The target was the hydrogenase maturation protease from Betaproteobacteria.

Target sequence: MSSKVAPLLVFGWGNPGRGDDALGPLLVEQLAGRAQARRLECLTDFQLQVEHALDLVGRERVLFVDAAIGLQTPFAVSTVVPAPVAGFTTHALAPEALLQVYRDLERAEPPPCTLLAIRAQRFELGEAPGEQALTDLALALAWAMEWARLPEEIPA

Starting minibinder sequence: SPFPLGLDLGEPYSDEELRRFLKFAREELEERLEELEEKGSEEAREQAEKVREMLEEIEEELEELDAQ

In silico complex, binder last:
């Protein structure tokens, strides 16, 4: 039994109760409301989990979204490639490690994956995101909206 | 490579892709500016000035793209 999945997956993670750590889930939530694409699936979690490798199966492309400390620009975009899970601990799983899990389980190369990292500064429990973070989010959302376009789905 | 708003996307974009991104960015930043102006805090005012500058950069880039 094989079911068709949405060709695009957006996966944002972070703790929404910790200031700028909400940026990943917030971007995904806003994109889902704006993109209106039936060809887009949106997932969020507090952090990446090993089982999320299965969510990559059957996708044409995948976007990972999280908050990142140390960025000098509003956001950064990079290609994610599989990397070994050497020295893995109880800390959060990186998207590169998740792709390595996919490769090991599926015995195949993962679909093209992109990381959208949004500039973040504050992670205090109970804080809302800062105003700069929300501005950076607006720019990242515009980029994600362009990423989410599907040429074969001729829109009206 | 240089990109409006100081962004580094790590790969070339077609002029059409860049134009669509810039139009989305203009819309989102215009909404953001309205939110900031309603808040009135010092942090919001500082961000509003930055957003106005970003909107100017976007308009300049869109004009350059349209001139081609």

All structures and outcomes were obtained by computation, not measured by experiment.

When p.Arg32Pro and p.Lys39Phe were introduced into the binder's first helix, the predicted verdict for binding was severe impairment. Both original residues had formed salt bridges with target Glu131, and Arg32 had also lain against target Leu134 and hydrogen-bonded to Thr135. The mutant could not be placed reliably on the target. Loss of the charge pairs and distortion of the helix by proline were both plausible causes.

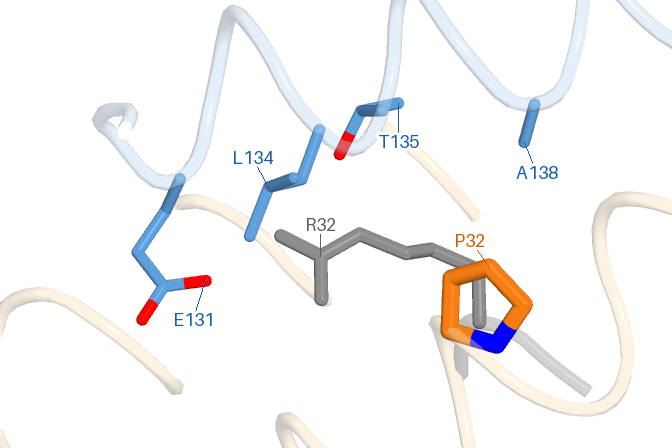
The p.Arg32Pro substitution overlaid on the earlier pose, with the old side chain in gray, the new one in orange, and target Glu131, Leu134, Thr135 and Ala138 in blue. Each close-up shows one of several predicted models, with close polar atoms joined by dashes; the text follows the consensus of the predictions, so the two can differ.

The p.Phe21Asp mutant, also built from the starting design, was modelled as by far the weaker binder. From the first helix, Phe21 had rested against target Phe75, Ala142 and Trp143. The mutant adopted a different pose, with Asp21 hydrogen-bonded to the backbone of target Val85 and Ala86 and close to the like charge of Asp104. The original hydrophobic patch probably could not compensate for stripping water from a carboxylate.

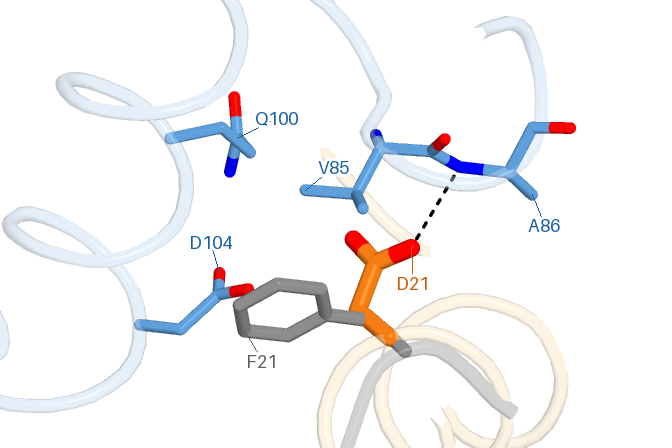
The p.Phe21Asp substitution near target Val85, Ala86, Gln100 and Asp104, with the old binder overlaid on the new pose.

After p.Arg20Lys and p.Lys39Glu, the binder showed a large loss in predicted affinity relative to the starting design. In the first helix, Arg20 had paired with target Glu146 and Lys39 with target Glu131; the mutant gave no dependable complex. Lysine preserved the charge at position 20, whereas glutamate reversed it at 39. Repulsion from Glu131 was thus the likelier cause, although neither substitution was tested alone.

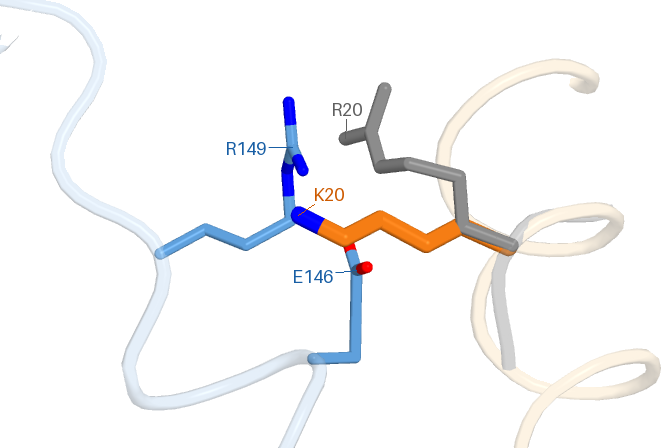
The p.Arg20Lys substitution overlaid on the earlier pose beside target Glu146 and Arg149.

According to the prediction, the mutant carrying p.Glu17Pro and p.Leu36Phe bound far better than the starting design. Near the beginning of the first helix, where proline is more easily accommodated, Pro17 removed a negative charge close to target Glu146. Farther along, Phe36 lay against target Glu131, as leucine had. Binder Leu7 and Leu9 lost contact with target Pro74 and Phe75, respectively, and binder Arg32 lost its hydrogen bond to the Glu131 backbone. Reduced repulsion or a broader packing surface may have outweighed these losses. Both substitutions were carried forward.

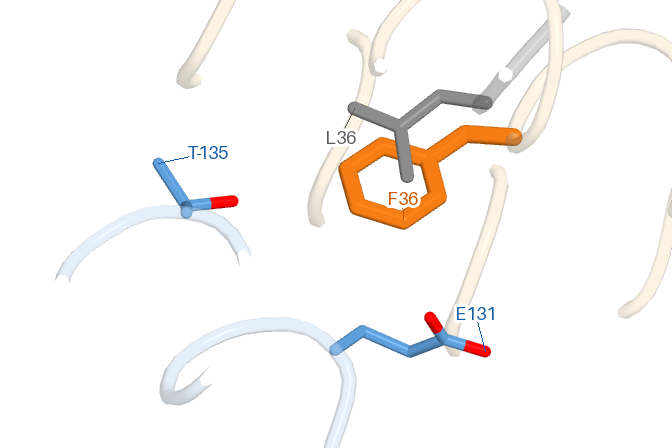
The p.Leu36Phe substitution beside target Glu131 and Thr135.

With p.Leu5Phe added, the computed verdict for binding was improvement. In the binder's N-terminal loop, Leu5 had only grazed target Pro74 and Leu139, whereas Phe5 settled against Leu139. Binder Leu7 and Leu9 also regained their contacts with target Pro74 and Phe75, suggesting that the larger hydrophobic side chain helped seat the whole loop. This mutant became the best design so far.

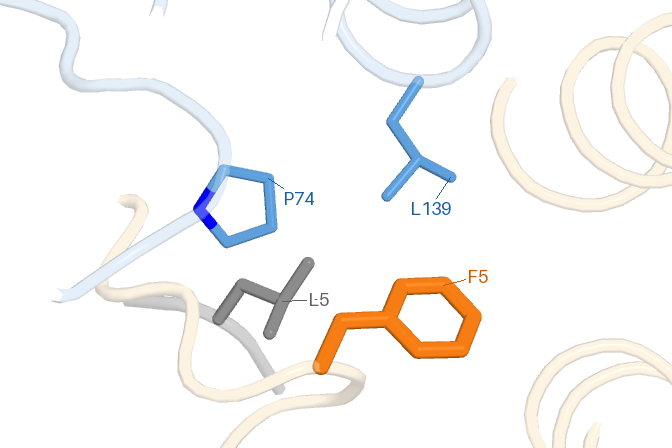
The p.Leu5Phe substitution near target Pro74 and Leu139, with the old binder overlaid on the new pose.

A mutant with p.Phe21Val and p.Glu43Arg was built from that design and was predicted to be much the weaker binder. Phe21 had covered target Ala142 and Trp143, while Glu43, in the second helix, had sat against the like-charged target Glu131. No credible binding arrangement emerged. Since arginine should complement Glu131, suspicion fell on valine, which is too short to replace an aromatic ring, but the effects were not separated.

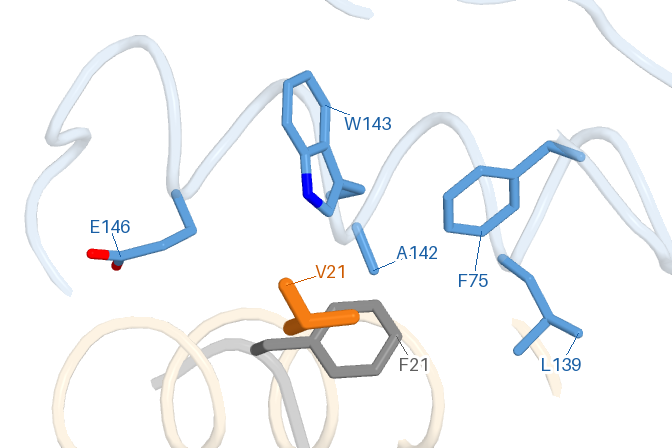
The p.Phe21Val substitution overlaid on the earlier pose among target Phe75, Leu139, Ala142 and Trp143.

After p.Glu28Asp alone, computed affinity fell far below that of the best design so far. From the middle of the first helix, Glu28 had formed a salt bridge with target Arg34 while lying against Ala138 and Leu141. The mutant's position on the target was uncertain. Charge alone evidently did not suffice: aspartate is a methylene shorter and less favorable in helices, and either property could have mattered.

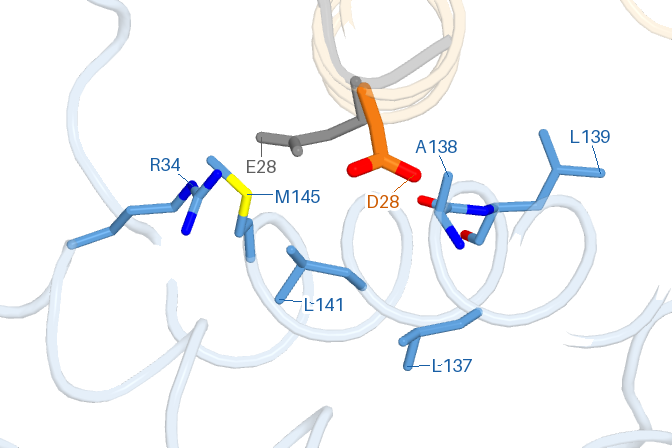
The p.Glu28Asp substitution overlaid on the earlier pose near target Arg34, Ala138 and Leu141.

In the prediction, the mutant with p.Phe21Tyr and p.Glu31Tyr bound about as well as the best design so far. Tyr21 kept the contacts with target Ala142 and Trp143, consistent with a need for an aromatic ring. Tyr31, in the same helix, gave up the salt bridge to target Arg34, but binder Glu27 formed one instead, perhaps in compensation. Neither substitution was retained.

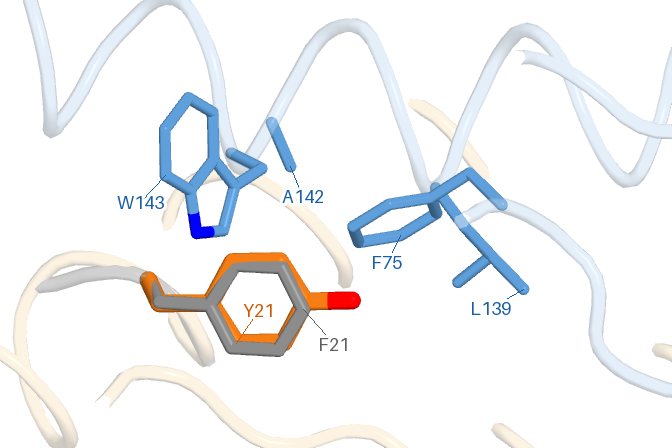
The p.Phe21Tyr substitution among target Phe75, Leu139, Ala142 and Trp143.

When p.Tyr13Lys and p.Arg32Val were introduced, predicted binding improved. Loop residue Tyr13 had only brushed target Trp143, and Lys13 made no lasting contact. Arg32, which by then retained only its packing against target Leu134, gave way to a valine lightly touching Leu134, Thr135 and Ala138. New contacts arose elsewhere, as binder Leu9, Phe36 and Ala44 reached target Val77, Leu134 and Glu131, respectively, although binder Gln47 lost its packing against Thr135. Removing bulk may have let neighboring residues fit more closely. The substitutions were carried forward together, their separate contributions unknown.

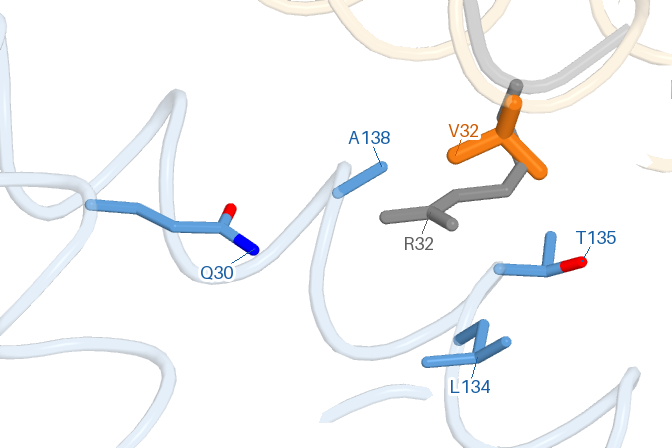
The p.Arg32Val substitution near target Gln30, Leu134, Thr135 and Ala138.

The mutant with p.Pro17Glu and p.Phe36Leu, built from this new best design, was modelled as neither appreciably stronger nor weaker. Glu17 again approached the like charge of target Glu146, and Leu36 touched target Glu131 but not Leu134. Undoing a previously large gain therefore cost little, which the contacts did not explain; the intervening substitutions may have made the pair dispensable. Pro17 and Phe36 stayed.

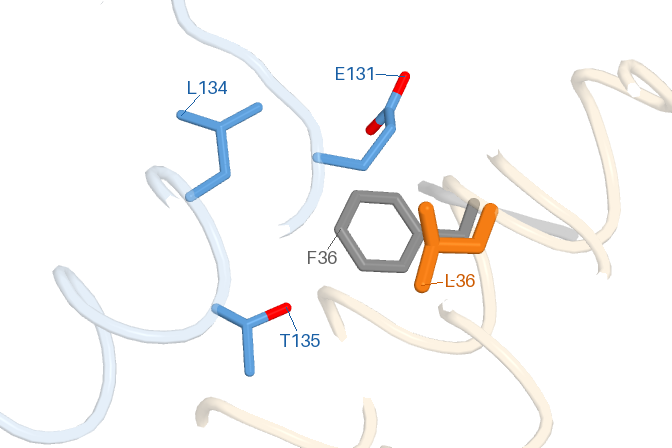
The p.Phe36Leu substitution beside target Glu131, Leu134 and Thr135.

After p.Ser41Thr, the binder showed near parity in predicted affinity with the best design so far. In the loop between the binder's helices, serine and threonine alike merely skimmed target Glu131, so the added methyl group probably had little to engage. Binder Glu43 ceased to rest against Glu131 at no evident cost. Serine was kept.

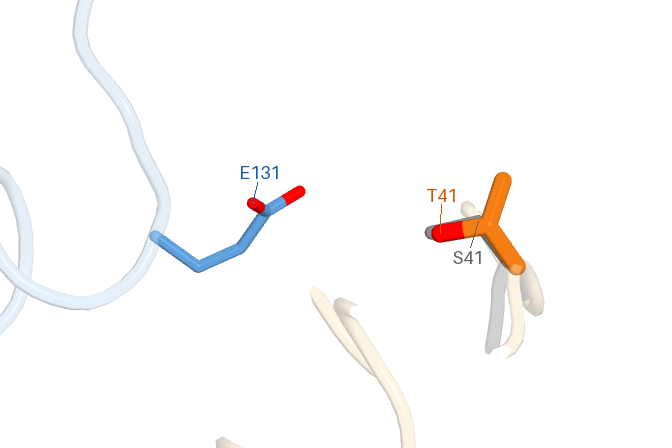
The p.Ser41Thr substitution beside target Glu131.

By computation, the mutant combining p.Phe24Leu and p.Leu29Glu bound far worse than the best design so far. From the first helix, Phe24 had spanned target Ala142, Met145 and Glu146, and Leu29 had met target Leu139. No trustworthy pose was found. Shrinking the aromatic side chain, placing a charge against a hydrophobic surface, or both could have disrupted the center of the interface.

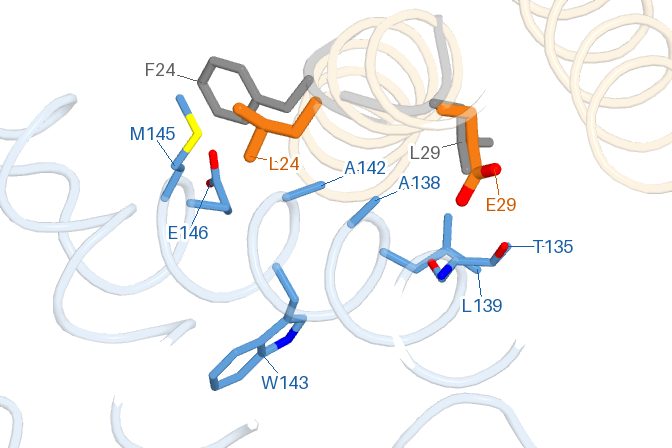
The p.Phe24Leu and p.Leu29Glu substitutions overlaid on the earlier pose near target Leu139, Ala142, Met145 and Glu146.

With p.Arg20Glu introduced, the predicted verdict for binding was essentially no change. Arg20 had paired with target Glu146 but also lain near the positive Arg149. Glu20 lost that pairing and rested against Arg149, which gained a salt bridge from binder Glu16 and a contact from binder Phe24. With both charges present on this part of the target, one set of interactions apparently replaced another. The substitution was not adopted.

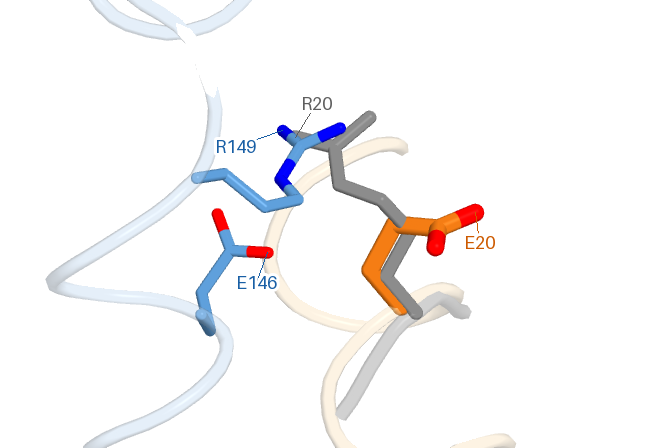
The p.Arg20Glu substitution beside target Glu146 and Arg149.

The p.Glu28Tyr mutant was built from the best design so far and was computed to be a comparable binder. Tyr28 lost the salt bridge but still lay against target Arg34, Ala138 and Leu141, and extended to Ala142 and Met145. Set beside the aspartate result, this suggested that reach and packing mattered more here than negative charge. Glutamate was retained.

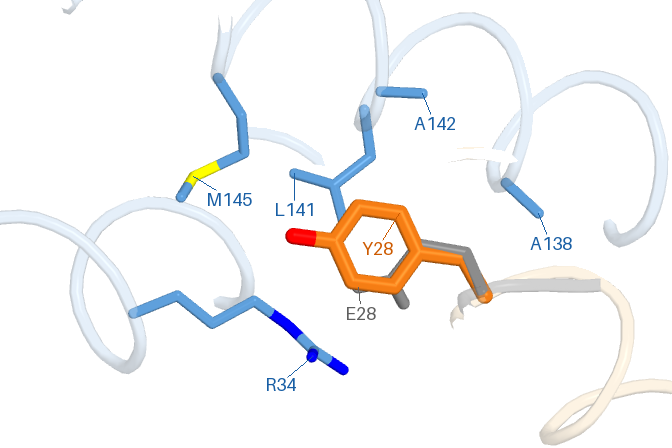
The p.Glu28Tyr substitution among target Arg34, Ala138, Leu141, Ala142 and Met145.

After p.Leu9Ala and p.Ala25Trp, the binder showed a large loss in expected affinity relative to the best design so far. Loop residue Leu9 had nestled against target Phe75, Val77 and Trp143, while Ala25 in the first helix had lightly touched target Leu139 and Ala142. The mutant had no well-defined placement. Alanine may have left the loop unanchored, and tryptophan may have been too large to fit against the target helix.

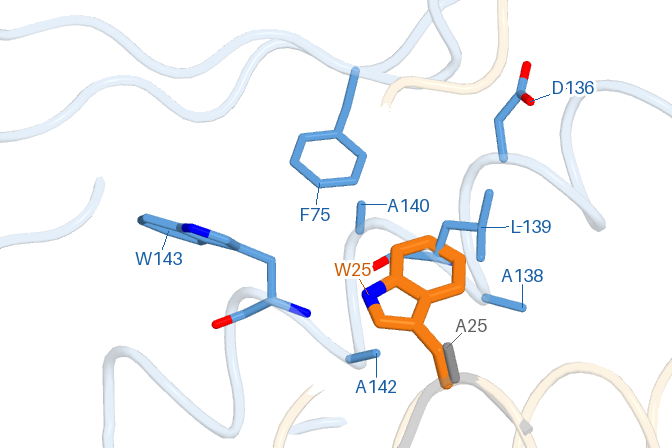
The p.Ala25Trp substitution overlaid on the earlier pose near target Phe75, Leu139, Ala142 and Trp143.

According to the prediction, the mutant with p.Ala25Glu and p.Glu28Asp bound far worse than the best design so far. It yielded no reliable complex. Glu25 would have directed a charge toward target Leu139 and Ala142, while Asp28 shortened the side chain that had reached target Arg34, Ala138 and Leu141. Because p.Glu28Asp alone had been very damaging earlier, the loss said little about binder position 25.

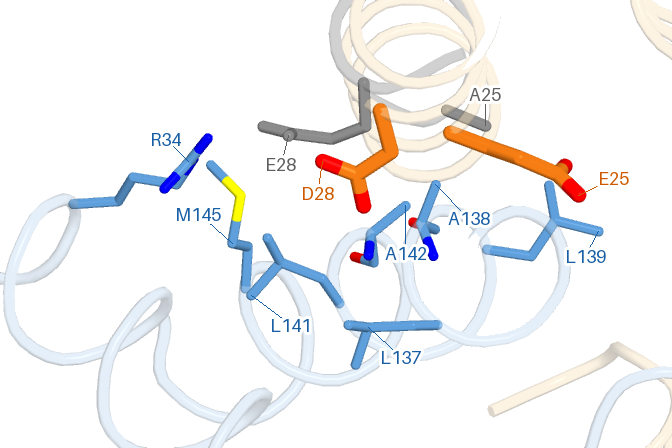
The p.Ala25Glu and p.Glu28Asp substitutions overlaid on the earlier pose near target Arg34, Ala138, Leu139, Leu141 and Ala142.

The best design overall carried p.Leu5Phe, p.Tyr13Lys, p.Glu17Pro, p.Arg32Val and p.Leu36Phe. It was predicted to bind far better than the starting design, and its interface was modelled with confidence.

Final sequence: SPFPFGLDLGEPKSDEPLRRFLKFAREELEEVLEEFEEKGSEEAREQAEKVREMLEEIEEELEELDAQ

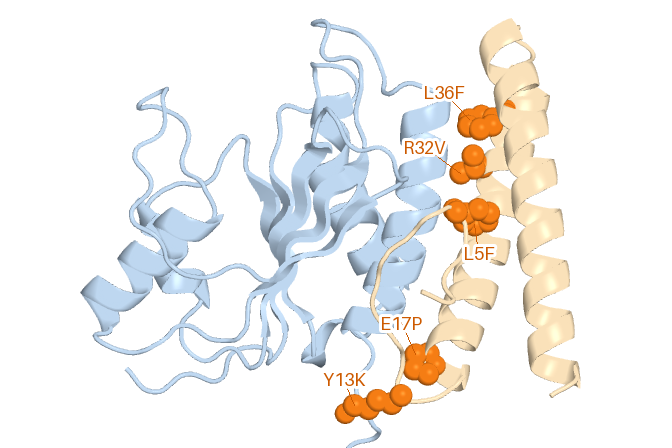
The final complex, with the target in pale blue, the binder in pale orange and the side chains that differ from the start as orange spheres.

The predictions favored hydrophobic coverage of the target helix around Leu139, Ala142 and Trp143, and of the adjacent Pro74, Phe75 and Val77. The binder supplied this through Phe5, Leu7 and Leu9 in its loop, phenylalanine or tyrosine at 21, and Phe24, Leu29 and Met54. Binder position 28 suited a side chain long enough to lie across target Ala138 and Leu141, either glutamate or tyrosine. Near target Glu131, Leu134 and Thr135, the favored binder combined a compact Val32, phenylalanine or leucine at 36, a positive Lys39 and a hydrogen-bonding Gln47. Peripheral charges at binder positions 20 and 31 were more negotiable.

The predictions most clearly disfavored aspartate at binder position 21 or 28. On the weaker evidence of paired substitutions, they also argued against smaller side chains at 9, 21 and 24, bulk at 25, negative charge at 29, proline at 32 and loss of the positive charge at 39.